# Side-chain swaps in a minibinder against a Salinispora tail terminator

This site on the Salinispora tail terminator mixes hydrophobic side chains with charged groups and exposed backbone, spread over strands, a loop and a helical stretch. The chemical problem for a binder is to cover the oily surface without leaving polar groups short of partners.

Target sequence: MNLTDVMRDIAARLATIDDSWSVYPYPPGTVSAPAAVVSYPDTYTYDATYGRGSDELTLTVALVAGRVHDDSTRDQLSTWLAGTGDTSVKAGLEADEGNYTAFDSIHVAGVEFDTTTIGSNTHMVALVEVRIAGQGGQ

Starting minibinder, 91 residues: SAYNQMMGVFKMMIEYAKEAFEDYPEIKKEALERLEEIKKEYESDEDREEKKTAEKYLEMIRKLMVEKMKQIGESTDEVNDFMEIFKENIN

This is the structural model for those sequences.
Amino acid sequence: MNLTDVMRDIAARLATIDDSWSVYPYPPGTVSAPAAVVSYPDTYTYDATYGRGSDELTLTVALVAGRVHDDSTRDQLSTWLAGTGDTSVKAGLEADEGNYTAFDSIHVAGVEFDTTTIGSNTHMVALVEVRIAGQGGQ
Amino acid sequence: SAYNQMMGVFKMMIEYAKEAFEDYPEIKKEALERLEEIKKEYESDEDREEKKTAEKYLEMIRKLMVEKMKQIGESTDEVNDFMEIFKENIN
């Protein structure tokens, strides 16, 4: 699997899920909320599929919502994190399985919660764990 | 894990309380102290890795935050909606 192509394919799909957010295929220097940010993988596993030469990686997609007390923040997180719906990250990413060029399978495994500071404001963040498997290689 | 998710929930709710109660220093202080107490109890719970335990502590957080929002005359809808988001996503 080519890491750059994996991250770009995920970002391209995320950009079609919601038209109200900025999507970053790599961590940017400055984030404009609302945003989806594809982060570099935490782990890369060679030969994860027994006997098949398939690689696996896990990366984080950071969903940066509005400020803590903005009316839209709750709605953003609720619709992005729902298991179904037009703006569901899980449903949107997984429904395109088989259509990605850079990898074979994608699974949204879970979510963690965090905050971040942008300027002088605190924003709510959902850290979505994404598991990718694809053709092993150089 | 449910433990890592709950640690993030505590972080988010602490920041939420700081901003929600910014103009109410005594309520802010009490809310933050009680959140920290709930967090310490959770961290020492033998079953802290279990989803049922996480749901127990989410309810404790919800009851506290609802109480404090009512004390300042604010709606409890936002707190309840956040708690539902957390509950639906705990593994």

The binder met the target through helices 1 and 4. Each variant carried one or more swaps in the template, meaning the best binder so far. All structures and outcomes here were computed, and experiments might show something different.

1. The swap p.Lys11Asp replaced a helix 1 lysine that lay against target Asp114 and formed a salt bridge with it. It was predicted to be strongly deleterious. No reliable bound arrangement emerged, plausibly because an attractive charge pair had become two repelling carboxylates.

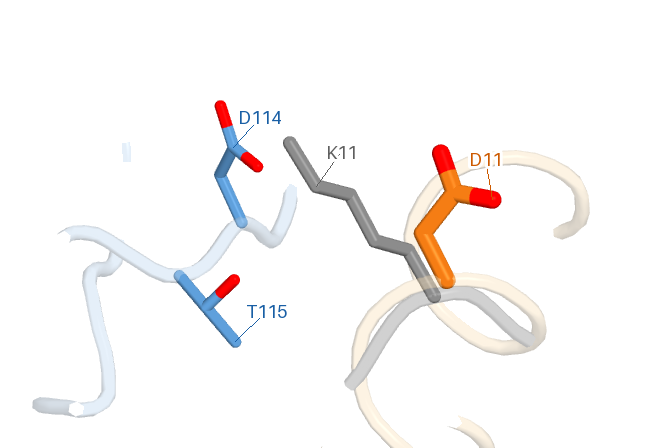
The p.Lys11Asp swap beside target Asp114 and Thr115, with the old side chain in gray, the new one in orange and target residues in blue. Only one of the repeated predictions is pictured each time, with dashes for its possible hydrogen bonds; the text goes by what most predictions agree on, which may be fewer bonds.

2. This variant combined p.Ala20Asn, p.Phe86Tyr and p.Asn91Lys. In the binder, the Ala20 backbone had hydrogen-bonded to target His69, Phe86 on helix 4 had rested on target Phe113, and terminal Asn91 had grazed target Ala109 and Gly110. Predicted binding was much weaker, and the binder could not be placed with confidence. A hydroxyl added at a hydrophobic contact may have been costly, but no swap was isolated.

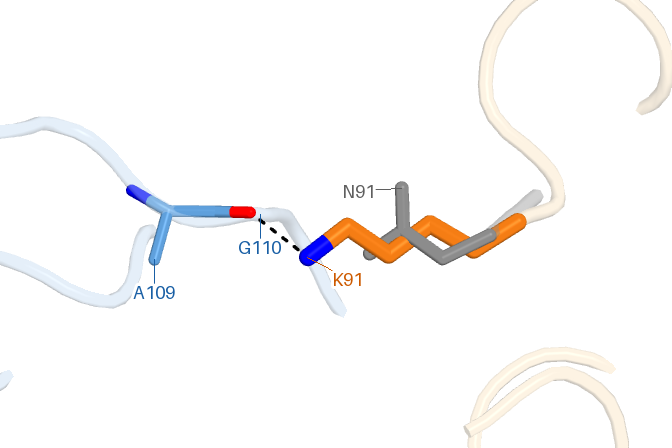
The p.Asn91Lys swap near target Ala109 and Gly110.

3. On helix 4, p.Ile85Asn replaced a side chain nestled against target Arg74 and Ser78. The swap was predicted to weaken binding. Asparagine only brushed target Leu77, Ser78 and Leu81, while binder Tyr16, Glu19 and Ala20 lost interactions with target His69. The branched hydrocarbon probably helped seat the wider interface.

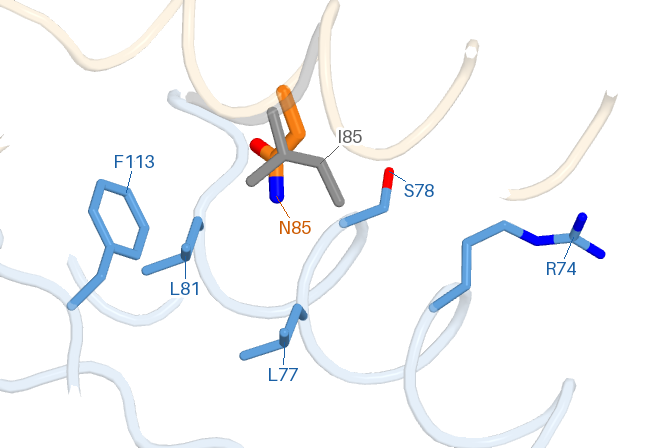
The p.Ile85Asn swap among target Arg74, Leu77, Ser78, Leu81 and Phe113.

4. The swaps p.Asn4Ser, p.Met12Asn and p.Asp81Asn came together. Binder Asn4 had skimmed target Glu112, Met12 on helix 1 had covered target Phe113, Thr115 and Met124, and Asp81 on helix 4 had paired with target Arg74. The set was predicted to be very harmful and gave no dependable complex. Losing methionine's hydrophobic reach or aspartate's salt bridge could each have contributed.

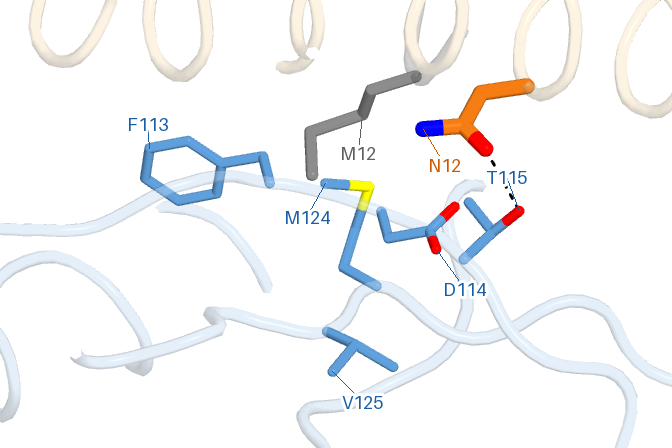
The p.Met12Asn swap facing target Phe113, Thr115 and Met124.

5. Helix 1 received p.Gly8Leu, p.Tyr16Trp and p.Glu19Asn. Its Gly8 had only just reached target Phe113. Binder Tyr16 and Glu19 had both leaned on target Val68 and His69, with the tyrosine also meeting target Met124 and the glutamate hydrogen-bonding to target Thr122. Predicted binding was greatly reduced. The docking became uncertain, leaving crowding by the larger residues or a lost hydrogen bond as possible causes.

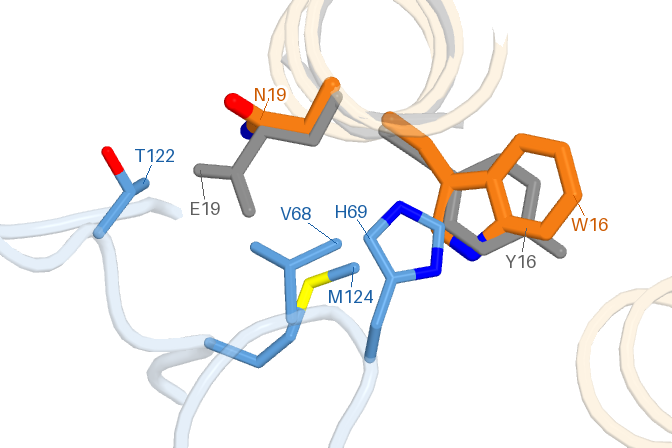
The p.Glu19Asn and p.Tyr16Trp swaps, overlaid on the template's pose, with target Val68, His69, Thr122 and Met124.

6. At the binder's C-terminus, p.Asn91Gln lengthened an amide that had made glancing contact with target Ala109 and Gly110. It was predicted to be neutral and was not kept. Glutamine formed a hydrogen bond to the backbone of target Ala109, but at a chain end such a bond may scarcely repay the loss of hydration and mobility.

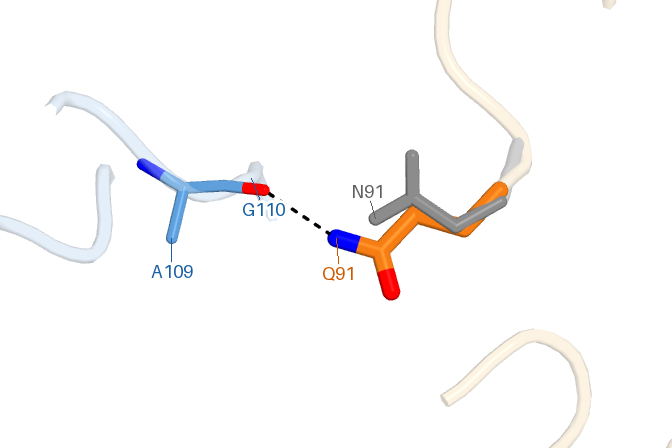
The p.Asn91Gln swap near target Ala109 and Gly110.

7. With p.Lys11Leu, a hydrophobic residue replaced the salt-bridge partner of target Asp114. This was predicted to weaken binding sharply, and no trustworthy placement was found. Since leucine carries no charge, repulsion could not account for both swaps tried here so far. Loss of lysine's long, positive side chain was the likelier shared cause.

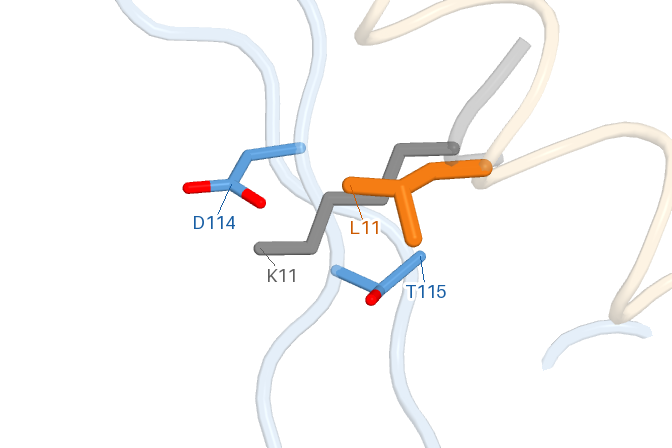
The p.Lys11Leu swap beside target Asp114 and Thr115.

8. On helix 4, p.Phe82Leu exchanged an aromatic ring that sat against target Arg74 and Met124 for a smaller aliphatic group. The swap was predicted to be beneficial, and this variant became the template. Leucine kept both partners. At target His69, binder Ala20 gained a packing contact, Glu19 lost one, and the backbone hydrogen bonds from Tyr16 and Ala20 disappeared. Leucine may have let the helices settle differently, though the contacts alone did not explain the gain.

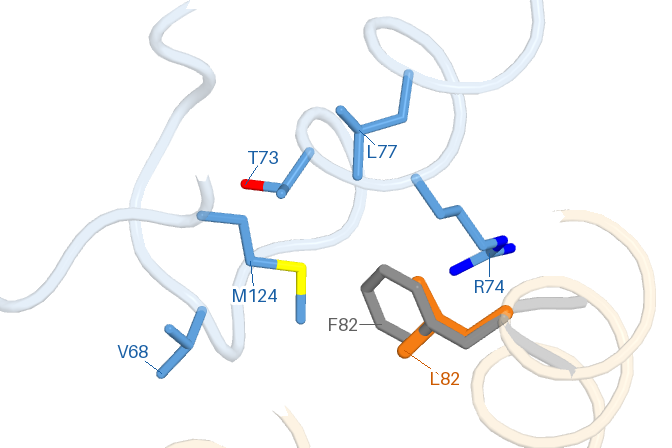
The p.Phe82Leu swap among target Val68, Thr73, Arg74, Leu77 and Met124.

9. This variant carried p.Lys11Gln, p.Glu19Arg and p.Ile85Asn. In the new template, Lys11 still paired with target Asp114, Glu19 formed a salt bridge with target Arg67 and touched target Val68, and Ile85 lay on target Leu77 and Ser78. Predicted binding was far weaker, with no well-defined complex. Removing two charge pairs probably compounded the cost of asparagine at binder position 85.

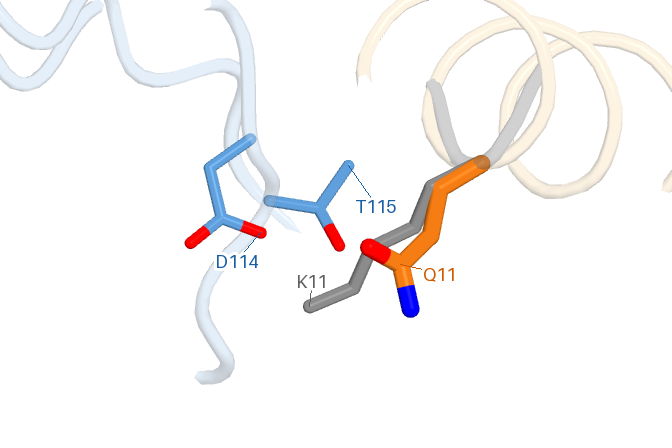
The p.Lys11Gln swap, overlaid on the template's pose, with target Asp114 and Thr115.

10. The swaps p.Ala20Ile, p.Ile85Met and p.Phe86Arg altered the binder residues resting on target His69, on target Leu77 and Ser78, and on target Phe113, respectively. Together they were predicted to be highly deleterious, and the binding mode was left unresolved. Burying a charge in place of an aromatic ring was a plausible cause, inseparable here from the two changes in shape.

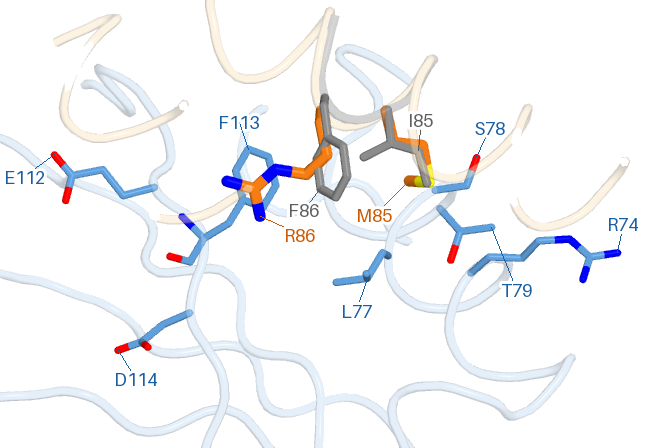
The p.Ile85Met and p.Phe86Arg swaps, overlaid on the template's pose, with target Arg74, Leu77, Ser78 and Phe113.

11. On helix 4, p.Glu78Gln neutralized a residue that hydrogen-bonded to target His69, touched target Arg74 and lay near the like charge of target Asp71. Predicted binding was essentially unchanged, so the template stayed. Glutamine hydrogen-bonded to target Asp71 and still touched Arg74. Relief of repulsion may have been offset by losing the bond to target His69.

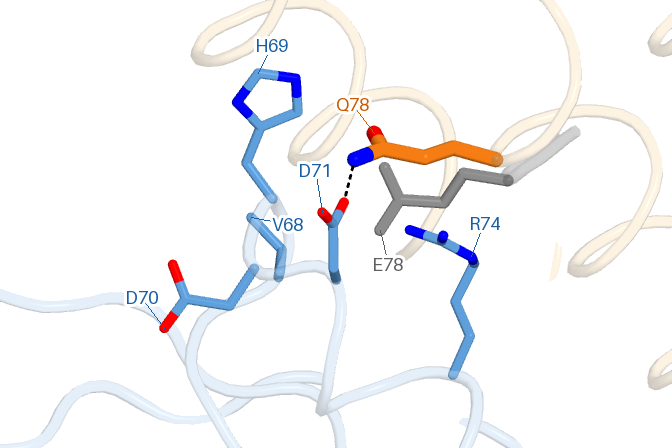
The p.Glu78Gln swap near target His69, Asp71 and Arg74.

12. Next came p.Glu15Asp, p.Leu82Pro and p.Phe86Glu. Binder Glu15 on helix 1 had lain across target Thr115 and Thr122, Leu82 against target Arg74 and Met124, and Phe86 on target Phe113. The combination was predicted to be severely harmful, yielding no credible docking. Proline may have disrupted helix 4, although a shorter reach at binder position 15 or a charge at 86 could also have mattered.

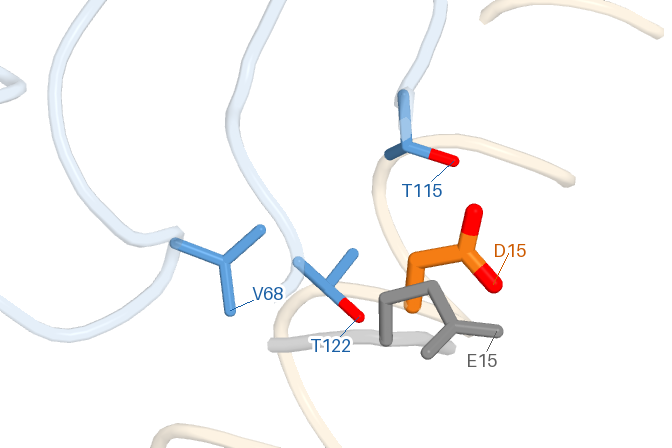
The p.Glu15Asp swap, overlaid on the template's pose, with target Val68, Thr115 and Thr122.

13. This variant joined p.Ala2Ser, p.Asp45Asn and p.Glu78Gln. Binder Ala2 on helix 1 and Asp45 in a loop had no persistent target contacts, while Glu78 sat by target His69, Asp71 and Arg74. Predicted binding was improved, and all three swaps entered the template. Binder Gln78 now hydrogen-bonded to both target Asp71 and the backbone of target His69, and binder Glu19 regained its contact with that histidine. An amide can both donate and accept hydrogen bonds, which may suit this loop. Yet p.Glu78Gln alone had been neutral, so the other swaps may have contributed in ways the contacts did not reveal.

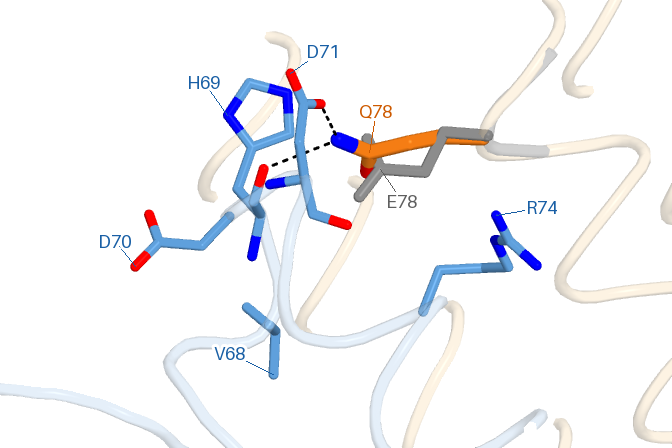
The p.Glu78Gln swap with target Val68, His69, Asp70, Asp71 and Arg74.

14. Helix 1 took p.Lys11Trp, p.Tyr16Leu and p.Glu19Gln. Its Lys11 had paired with target Asp114, Tyr16 had rested on target His69, and Glu19 had met target Val68 and His69. Predicted binding was drastically reduced, and the binder's position became uncertain. The missing salt bridge may have been enough, judging by the single swaps at position 11, so little could be concluded about the other two changes.

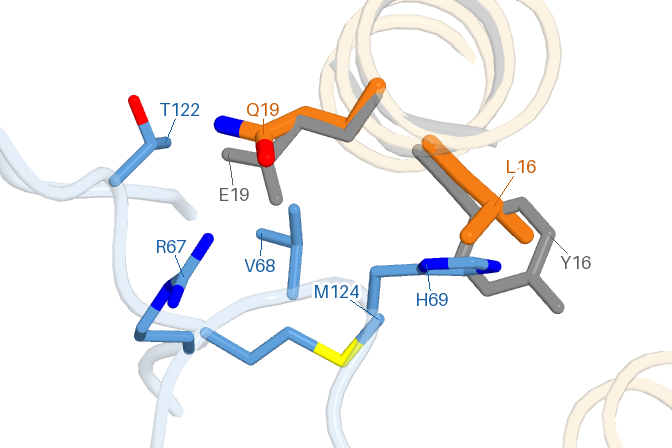
The p.Glu19Gln and p.Tyr16Leu swaps, overlaid on the template's pose, with target Arg67, Val68, His69, Thr122 and Met124.

15. Alone, p.Glu19Leu put a hydrocarbon where the binder's glutamate had leaned on target Val68 and His69. It was predicted to be deleterious. Leucine retained both contacts, but binder Val9 lost touch with target Phe113, and binder Ala20 with target His69. The branched, uncharged side chain may have nudged helix 1 out of position.

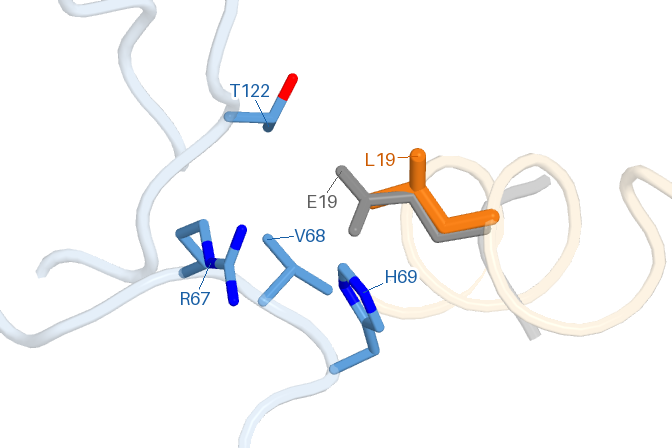
The p.Glu19Leu swap near target Arg67, Val68, His69 and Thr122.

16. In a binder loop, p.Asp47Lys reversed the charge of a residue with no lasting target contact. It was predicted to be harmless but offered no gain, and was not kept. Lysine also found no partner, presumably lying too far from the target to matter.

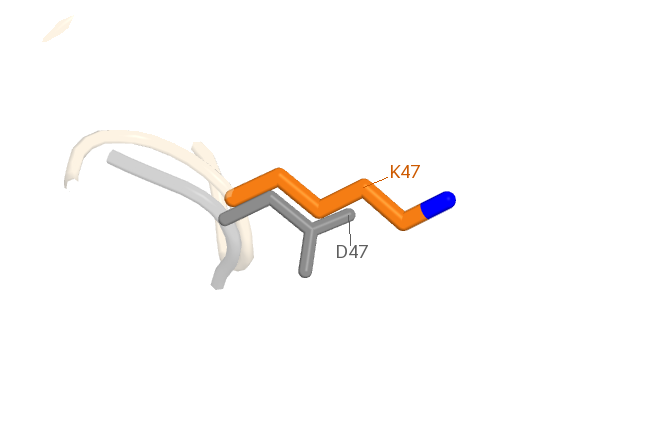
The p.Asp47Lys swap, with no target residue near enough to draw.

The best design was variant 13, which carried p.Ala2Ser, p.Asp45Asn, p.Glu78Gln and the earlier p.Phe82Leu. Its predicted binding was much stronger than that of the starting design, and its interface was modelled with confidence.

Final sequence: SSYNQMMGVFKMMIEYAKEAFEDYPEIKKEALERLEEIKKEYESNEDREEKKTAEKYLEMIRKLMVEKMKQIGESTDQVNDLMEIFKENIN

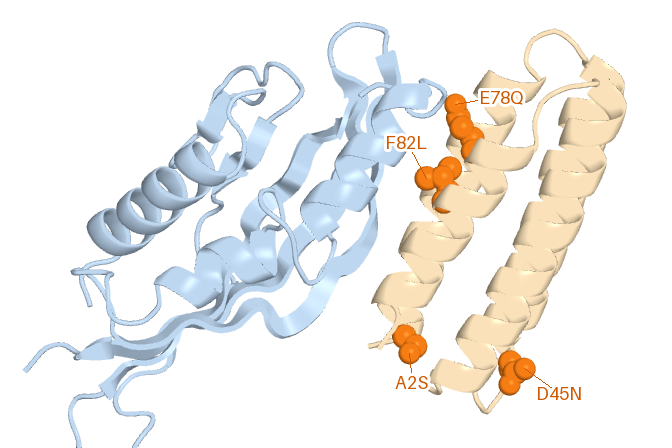
The final complex, with the target in pale blue, the binder in pale orange and the side chains that differ from the start as orange spheres.

On binder helix 1, the predictions favored a positive Lys11 opposite target Asp114, and glutamate over leucine at position 19, beside target Val68 and His69. On helix 4, they favored leucine over phenylalanine at 82, against target Arg74 and Met124, and hydrophobic Ile85 along target Arg74, Leu77 and Ser78. A neutral amide at binder position 78, linking target His69 and Asp71, was favored only together with Ser2 and Asn45.

The preferred design also retained contacts whose importance was never tested singly. Its hydrophobic Val9, Met12 and Phe86, along with Asn89, surrounded target Phe113, while its Tyr16 and Ala20 met target His69. Binder Gln5 bonded to the backbone of target Val111, Glu15 spanned target Thr115 and Thr122, and Asp81 paired with target Arg74.

The predictions argued most clearly against replacing binder Lys11, or putting asparagine at 85 or leucine at 19. More tentatively, the combined swaps argued against polar or charged residues at 12 and 86, extra bulk at 8, 16 and 20, and proline within helix 4.